Student: What is the target, and where does the binder sit on it?

Tutor: It is a phage tail protein from Bacillaceae, possibly a single domain of it. The binder, a nanobody, is modelled against a surface of strands and neighbouring loops. All structures and effects of sequence changes here come from computation, not measurement.

Student: Here is the target sequence: MIEGRKYLHNTTSFLIYNAGDTQVDPRHMPLRITFTGASENLKIKNKTTKEEWIYTGTTTDTDIIVIDQVRSTKNSLSIVRDTNKELITLNSGFNDFEITGATGAFSISFDFRFYYL

And here is the starting nanobody: EVQLVESGGGLVQPGGSLRLSCTTSTSLSRLLAVGWYRQAPGKQRELVASILYDGRTIYADSMKGRFTISRDNARNTVFLEMNNLTTEDTAVYYCNAMKLISRAEVYDYWGQGTQVTVSS

Predicted complex (target, then binder):
């Protein structure tokens, strides 16, 4: 059974719960992470898996970063060359996240599905 | 809907201790996690500690050893014991609850916050 979910946070640390029985792997499963807000050297880290995505550029408070599976964009233009190219997965259960590099108010959302065996 | 009521904040001297309480309007057994976040002046809100449905606890690295999260399921209450407080712990502390609404959705609920001020 496949169900889509969106998680929205405006905190620098938070939990993402994958209620499914299966790890969400963006190499072959839908996972979209959307960040809006001003930043410099933005890092999104899943502390549970120890994976981190890092963007070496900057964003303004109206820029939109989208990490959609293996693609990373800012305002619909690829920024993959300015990232460490690491992918974020979501383990079944709780995933402990940390955001660094935001310089003002921001939001981050996760859009993925729960997969049950 | 889940309502969260925080209490126990206040003014304390450096080196002092406080215990925060968060009472939930529903049984703790129906929640994935209940925890504490804080927001200091001029800073972003951050996770302090969370207690999960299975009793496991998560602490922010900077709080390890000084803060303890616990729960009383009979009273639908989660506690944060804060020890050896410093001025850097001054913040509004918010209770947060995560609830699995169905096999499909997780919702976050927030309290109004309680002020903790550490000053001499």
């Amino acid at each position: 059974m496949i169900e889509g979910r969106k998680y929205l946070h405006n905190t620098t640390s938070f939990l993402i719960y994958n209620a499914g029985d299966t790890q969400v792997d963006p190499r072959h499963m839908p996972l979209r992470i959307t960040f809006t807000g001003a930043s410099e050297n933005l890092k999104i880290k899943n502390k549970t898996t120890k994976e981190e995505w890092i963007y070496t550029g900057t964003t303004t408070d109206t820029d939109i970063i989208v990490i959609d599976q293996v693609r990373s964009t800012k305002n619909s233009l690829s920024i993959v060359r300015d990232t460490n190219k690491e992918l974020i997965t979501l383990n079944s259960g709780f995933n402990d996240f940390e955001i660094t590099g935001a310089t003002g108010a921001f939001s981050i959302s996760f859009d993925f599905r729960f997969y049950y065996l | 809907e889940v309502q969260l009521v925080e209490s126990g904040g206040g003014l304390v001297q450096p080196g002092g201790s406080l215990r925060l309480s968060c009472t939930t309007s529903t049984s703790l057994s129906r929640l994935l996690a209940v925890g504490w976040y804080r927001q200091a002046p001029g800073k972003q809100r951050e996770l302090v500690a969370s207690i999960l449905y299975d009793g496991r606890t998560i602490y922010a690295d900077s709080m390890k050893g000084r803060f303890t999260i616990s729960r009383d399921n009979a009273r639908n209450t989660v506690f944060l014991e804060m020890n050896n407080l410093t001025t850097e712990d001054t913040a509004v502390y918010y209770c947060n609850a995560m609830k699995l609404i169905s096999r499909a959705e997780v919702y976050d609920y927030w309290g109004q916050g309680t002020q903790v001020t550490v000053s001499s």

What holds them together?

Tutor: Numbering runs sequentially along each chain, without an antibody scheme. The binder's Leu32, Ala33, Leu52, Tyr53 and Met98 gather around target Phe94. Its framework meets target Thr11, Thr12 and Ser13, while CDR3 reaches target Arg5, Tyr7, Tyr17 and Tyr116. Each variant is made from, and compared with, the best design so far, called the template.

Student: What happens with Glu105 to Asp and Val106 to Glu in the binder's CDR3?

Tutor: Predicted binding is weaker. Glu105 rests against target Arg5, and Val106 against target Tyr7 and Tyr17. The variant has no reliable placement, but a charge beside those aromatic rings is plausibly costly.

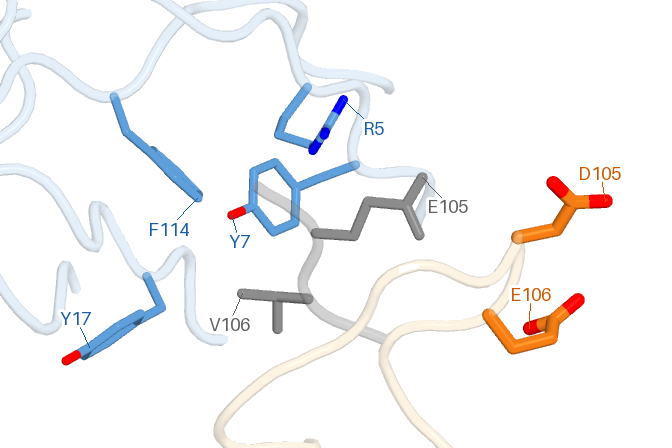
Val106 to Glu and Glu105 to Asp overlaid on the template's pose, with old side chains gray, new ones orange, and target Arg5, Tyr7, Tyr17 and Phe114 blue. In every panel, a dashed line is a polar contact in that particular model; the text follows the consensus of the predictions, so the two can differ.

Student: And Leu32 to Ile in CDR1, with Ile58 to Asn in CDR2?

Tutor: That variant underperforms in silico. In the template, Leu32 lies against target Tyr17 and Phe94, and Ile58 grazes target Leu15 and Asp96. The new contacts are uncertain, though polar Asn may be a poor neighbour for that leucine.

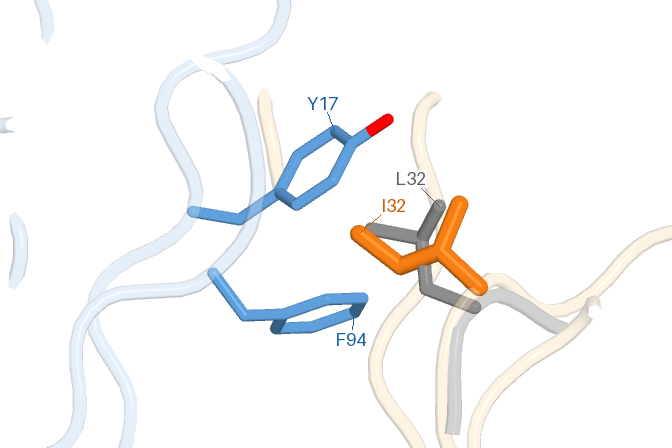
Leu32 to Ile beside target Tyr17 and Phe94.

Student: What about Tyr53 to Ile in CDR2, with Val106 to Ile?

Tutor: Predicted affinity decreases. Tyr53 normally leans on target Phe94, and Val106 on target Tyr7 and Tyr17. Losing the ring at 53 could matter, but without a trustworthy pose that remains a guess.

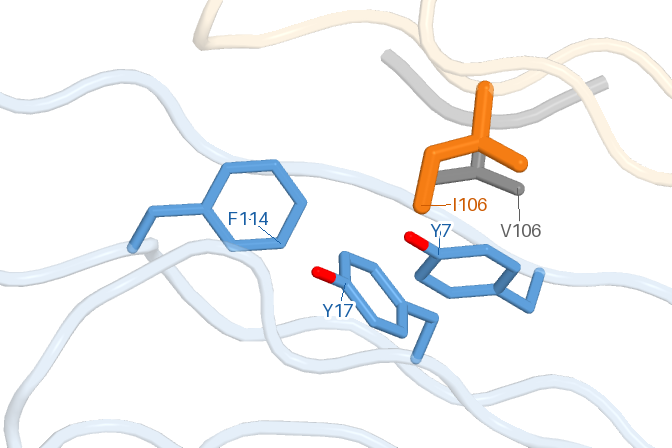
Val106 to Ile near target Tyr7, Tyr17 and Phe114.

Student: How does Leu32 to Ile fare with Asp108 to Gln in CDR3?

Tutor: Predicted binding is stronger, and this becomes the template. Ile32 keeps leucine's contacts with target Tyr17 and Phe94. Where Asp108 only brushes target His9, the longer, neutral Gln hydrogen-bonds to it and to the backbone of target Leu8. Its amide can donate a hydrogen bond, which Asp's carboxylate cannot. That may help, although neither change is tested alone.

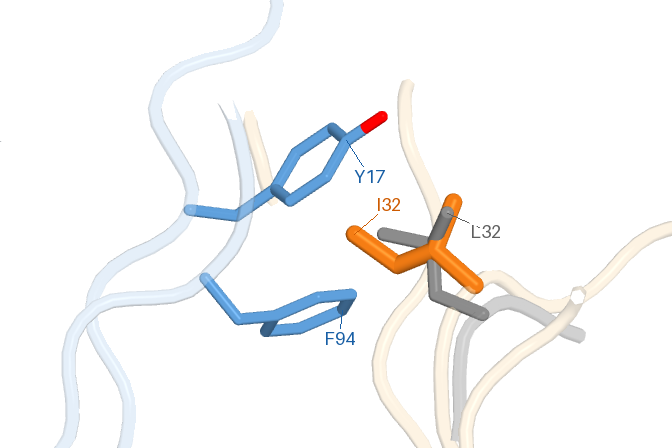
Leu32 to Ile with target Tyr17 and Phe94.

Student: What of Val106 to Trp and Tyr107 to Trp?

Tutor: Predicted affinity increases, and both are carried forward. Trp106 retains valine's contacts with target Tyr7 and Tyr17, adds target Ile16 and Phe114, and hydrogen-bonds to the Tyr17 backbone. A broad ring with an NH donor seems well suited to this aromatic patch. Position 107 trades a glancing contact with target Arg5 for packing against target Met1, while binder Leu100 eases off target Ala19. The gain belongs to the pair.

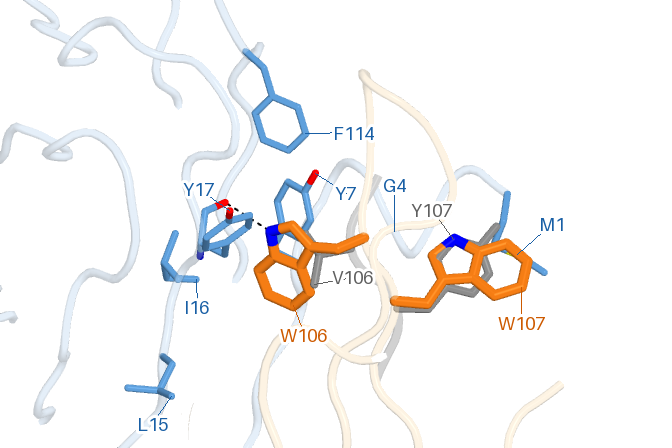
Val106 to Trp and Tyr107 to Trp among target Met1, Tyr7, Ile16, Tyr17 and Phe114.

Student: And Ala33 to Ile in CDR1, with Ile58 to Val?

Tutor: Predicted binding is much weaker. In the template, Ala33 meets target Phe94, and Ile58 now sits against target Leu15. The variant cannot be placed with confidence. Crowding at 33 and reduced reach at 58 are both possible.

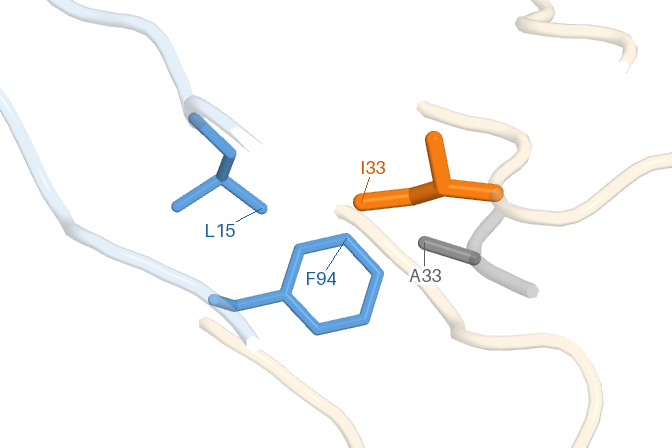
Ala33 to Ile beside target Leu15 and Phe94.

Student: What about Ser50 to Asp in CDR2 and Ala104 to Pro in CDR3?

Tutor: The pair is expected to reduce affinity sharply. Ser50 just reaches target Leu15, and Ala104 skims target Arg5, Tyr7 and Phe114. No dependable pose emerges. Asp may bring charge too near a hydrophobic surface, and Pro may restrict the loop's backbone.

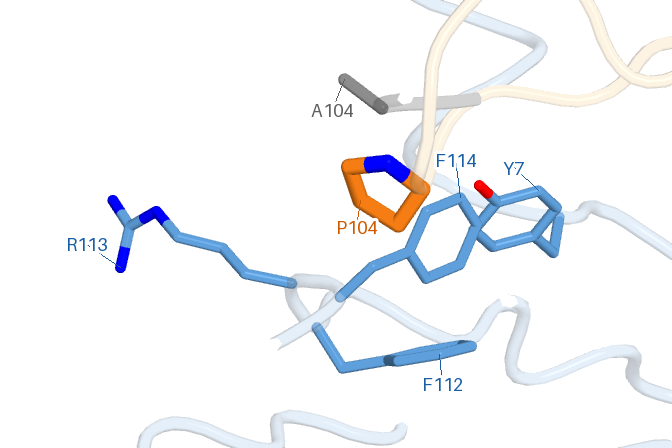
Ala104 to Pro overlaid on the template's pose, near target Tyr7, Phe112, Arg113 and Phe114.

Student: How about Leu100 to Asn with Trp107 to Tyr, both in CDR3?

Tutor: It underperforms badly in silico. Leu100 lightly touches target Tyr17, Ala19 and Phe114, and Trp107 lies on target Met1. Both changes shed hydrophobic surface, which might matter, but the variant's geometry is too uncertain to tell.

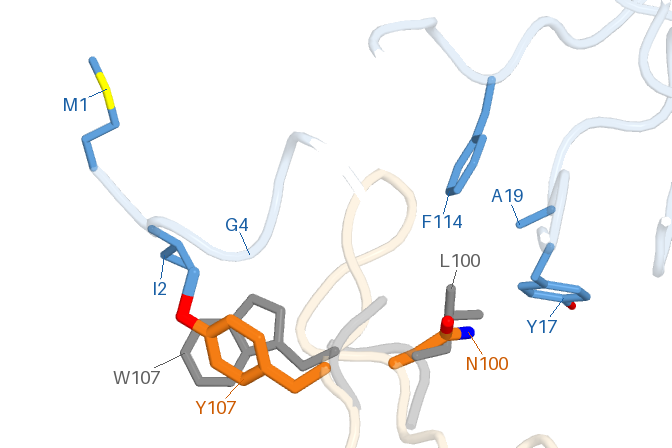
Trp107 to Tyr and Leu100 to Asn near target Met1, Tyr17, Ala19 and Phe114.

Student: And Trp106 to Gln with Gln108 to Asp?

Tutor: Predicted affinity decreases steeply. This removes both the ring lying among target Tyr7, Ile16, Tyr17 and Phe114 and the amide bonding to target Leu8 and His9. Those losses are a likely explanation, though there is no reliable pose to confirm it.

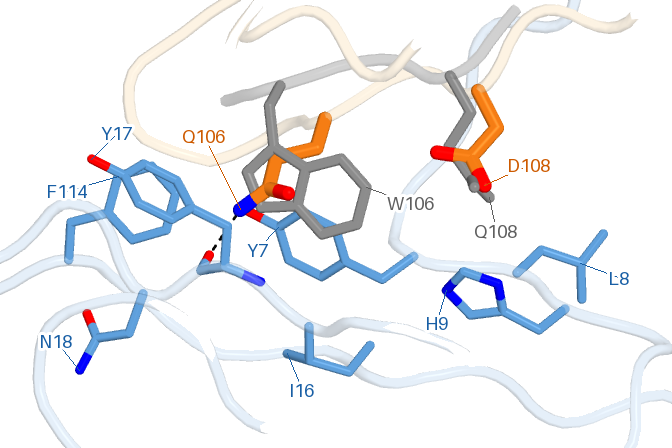
Trp106 to Gln and Gln108 to Asp with target Tyr7, Leu8, His9, Tyr17 and Phe114.

Student: What do Ile32 to Val and Tyr53 to Ile do?

Tutor: They weaken predicted binding. Val32 still meets target Tyr17 and Phe94, but Ile53 loses tyrosine's contact with that phenylalanine and finds no lasting replacement, suggesting that a ring reaches it better. Elsewhere, binder Leu100 regains target Ala19, and binder Arg45 loses a backbone hydrogen bond to target Thr12.

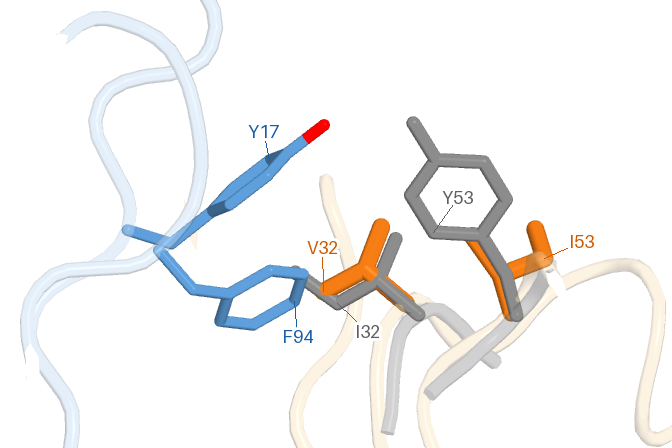
Ile32 to Val and Tyr53 to Ile beside target Tyr17 and Phe94.

Student: What about Leu100 to Phe with Trp107 to Tyr?

Tutor: Predicted binding is far weaker. Phe100 settles onto target Tyr17 and Ala19, which leucine only grazes, and binder Tyr53 also gains target Tyr17. However, Tyr107 leaves target Met1 for a faint touch on target Tyr7, and binder Arg103 loses its packing and hydrogen bond with target Tyr116. Closer packing in one part of CDR3 may displace another.

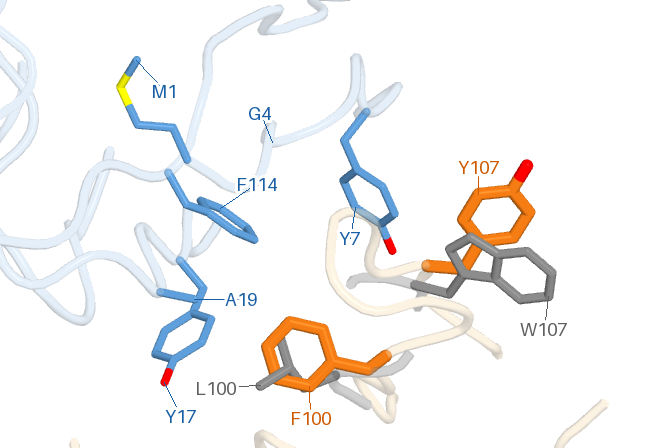
Leu100 to Phe and Trp107 to Tyr near target Met1, Tyr7, Tyr17 and Ala19.

Student: And Leu28 to Ile in CDR1, with Tyr53 to Phe?

Tutor: This outperforms the template in silico and replaces it. Position 28 has no persistent target contact before or after, and Phe53 rests on target Phe94 as tyrosine does. Dropping the hydroxyl while keeping the ring may suit that hydrophobic spot, but the contacts do not explain the gain.

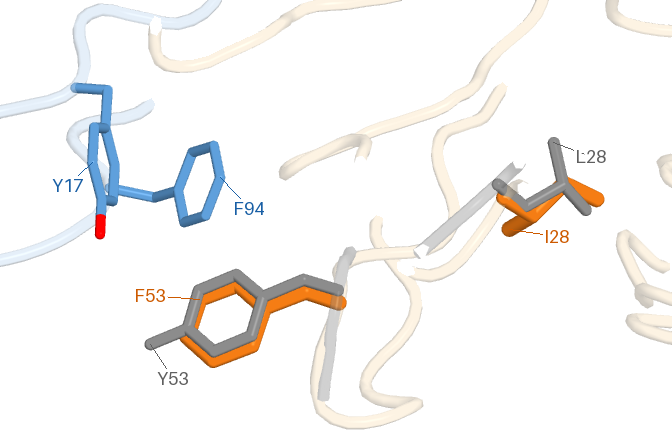
Tyr53 to Phe and Leu28 to Ile, shown with target Tyr17 and Phe94.

Student: How do Ile32 to Leu and Ala33 to Leu fare?

Tutor: Predicted affinity decreases greatly. Leu33 adds target Leu15 to alanine's contact with target Phe94, but Leu32 loses that phenylalanine, keeping only target Tyr17. Binder Arg45 and Leu47 lose backbone hydrogen bonds to target Thr12 and Ser13, and the template's salt bridge from binder Asp61 to target Lys47 disappears. Bulk at 33 may push the framework out of position.

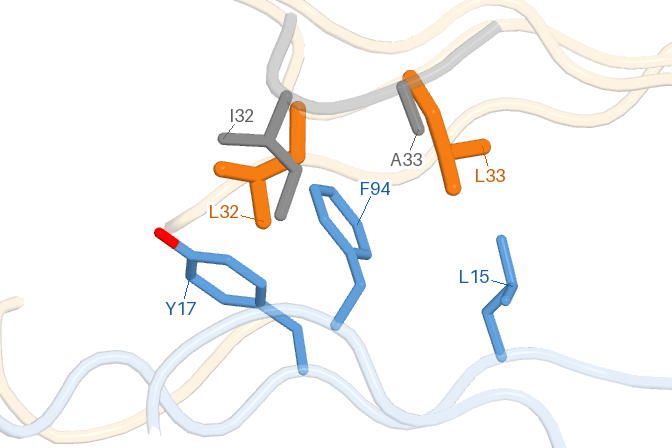
Ile32 to Leu and Ala33 to Leu beside target Leu15, Tyr17 and Phe94.

Student: What about Ile32 to Leu with Trp106 to Gln?

Tutor: That is expected to reduce affinity substantially. Leu32 keeps target Tyr17 and Phe94. Gln106 preserves the contacts with target Tyr7 and Tyr17, including the bond to the latter's backbone, but loses target Ile16, Phe114 and the template's backbone bond to Tyr7. The same framework links to target Thr12, Ser13 and Lys47 vanish. New packing by binder Leu100 on target Phe114 and binder Gln108 on target His9 apparently cannot compensate.

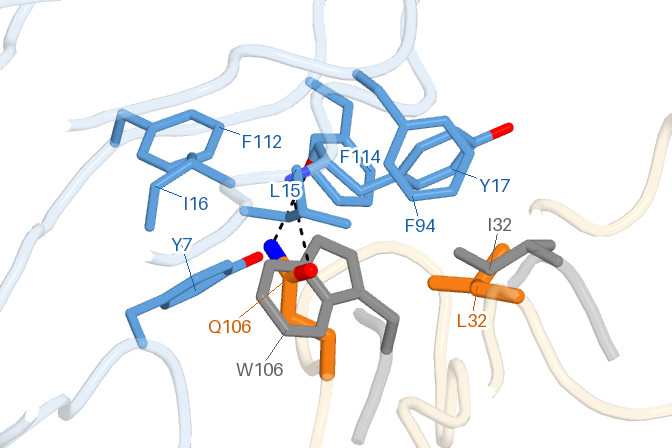
Trp106 to Gln and Ile32 to Leu among target Tyr7, Ile16, Tyr17, Phe94 and Phe114.

Student: And Ile58 to Val with Trp107 to Phe?

Tutor: The variant underperforms by a wide margin in silico. Ile58 sits against target Leu15, whereas the shorter Val only skims it and target Asp96. Binder Arg45 also loses a hydrogen bond to target Thr12. In this template Trp107 has no stable target contact, nor does Phe, so contacts cannot explain any effect there.

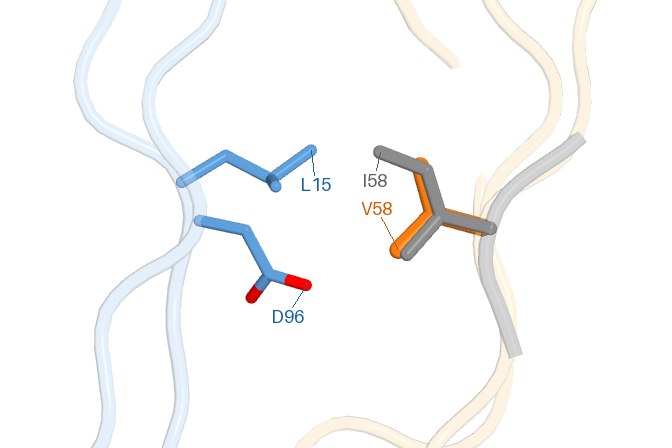
Ile58 to Val near target Leu15 and Asp96.

Student: What of Ile58 to Trp with Trp107 to Tyr?

Tutor: Predicted binding is much weaker. Trp58 gives up target Leu15 to lie against target Asp96 and hydrogen-bond with it, and Tyr107 picks up target Arg5. These additions seem not to repay losing the leucine contact, the tryptophan at 107, or both.

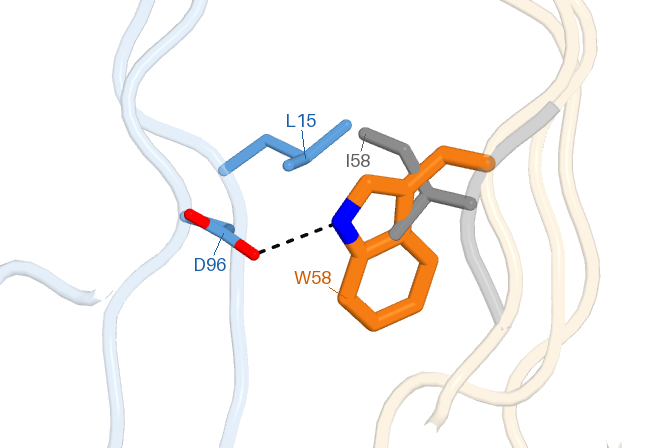
Ile58 to Trp near target Leu15 and Asp96.

Student: How about Trp106 to Gln with Trp107 to Lys?

Tutor: There is a large decrease in predicted affinity. Of tryptophan's contacts, Gln106 keeps only the packing on target Tyr7, and Lys107 merely brushes target Glu3 and Gly4. Binder Leu100, Glu105 and Gln108 gain contacts, but binder Asp61 loses target Lys47, Met98 loses target Phe94, and Arg103 loses its bond to target Tyr116. The disturbance appears to spread well beyond the changed positions.

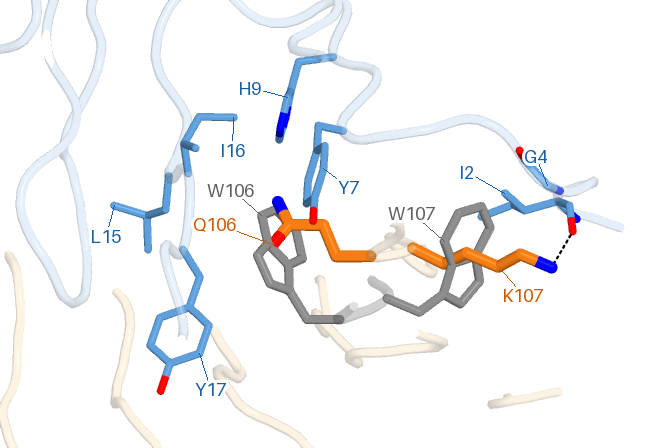
Trp106 to Gln and Trp107 to Lys with target Gly4, Tyr7, Ile16 and Tyr17.

Student: And Phe53 to Leu with Arg103 to Asn in CDR3?

Tutor: Together they are expected to reduce affinity greatly. Leu53 loses target Phe94, as Ile does at that position, again pointing to a need for a ring. Asn103 keeps the backbone bond to target Tyr116 but rests on target Ile2 instead of that tyrosine. Binder Trp106 also loses its backbone bond to target Tyr7.

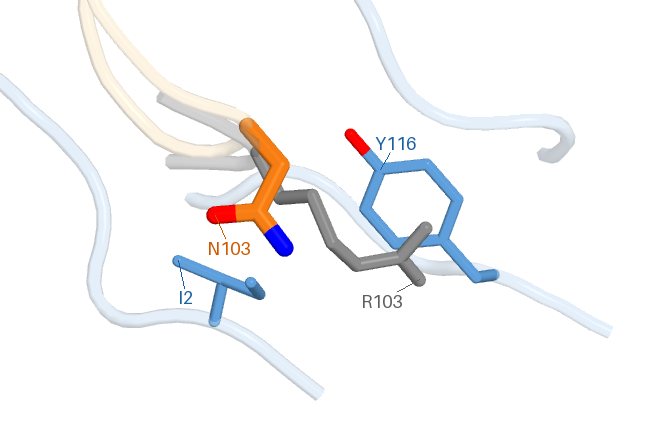
Arg103 to Asn beside target Ile2 and Tyr116.

Student: What happens with Ile32 to Val and Ala104 to Val?

Tutor: Predicted binding is far weaker. Val32 retains target Tyr17 and Phe94. Ala104 grazes target Glu3, Arg5, Tyr7 and Phe114, while Val grazes only the last. Binder Trp107 and Tyr109 gain target Gly4 and Ile2, respectively. A branched residue might reshape the loop, but the contacts hardly account for so large a drop.

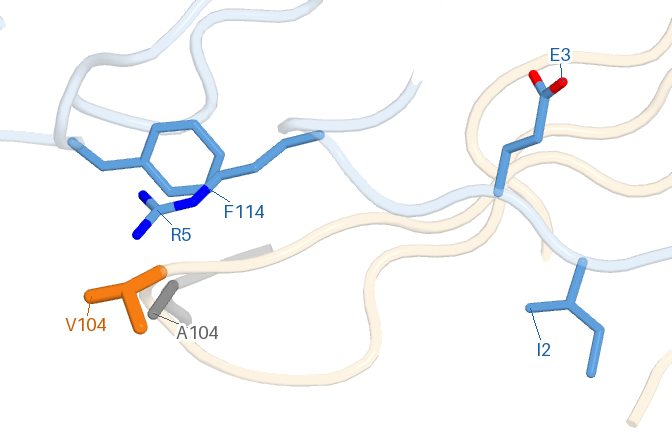
Ala104 to Val near target Ile2, Glu3, Arg5 and Phe114.

Student: Which design comes out best overall?

Tutor: The template carrying Leu28 to Ile, Leu32 to Ile, Tyr53 to Phe, Val106 to Trp, Tyr107 to Trp and Asp108 to Gln. Its predicted binding is far stronger than the starting nanobody's, and its interface is modelled with confidence.

Its sequence is: EVQLVESGGGLVQPGGSLRLSCTTSTSISRLIAVGWYRQAPGKQRELVASILFDGRTIYADSMKGRFTISRDNARNTVFLEMNNLTTEDTAVYYCNAMKLISRAEWWQYWGQGTQVTVSS

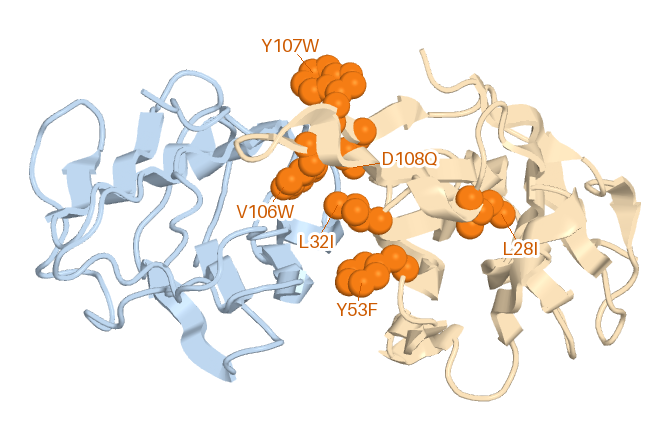
The whole final complex, with the target pale blue, the binder pale orange and side chains that differ from the start as orange spheres.

Student: So what does this target want from a binder?

Tutor: The changes come in pairs, so preferences at single positions are inferences. The predictions favor a hydrophobic cluster around target Phe94 and Leu15, with the binder supplying Ile32, a small Ala33, an aromatic ring at 53 and Ile58, alongside Leu52 and Met98. In CDR3, they favor Trp106 for the patch formed by target Tyr7, Ile16, Tyr17 and Phe114, a neutral amide at 108 for target His9, Glu105 pairing with target Arg5, and Arg103 against target Tyr116. They also favor keeping Trp107, despite its lack of a lasting contact, and the framework's links to target Thr11, Thr12, Ser13 and Lys47.

They disfavor variants with bulk at binder position 33, aliphatic residues at 53, smaller polar residues at 106, or the replacements tried at 50, 58, 100 and 104. New contacts alone are a poor guide, since several variants gain some, lose established ones and end up with weaker predicted binding.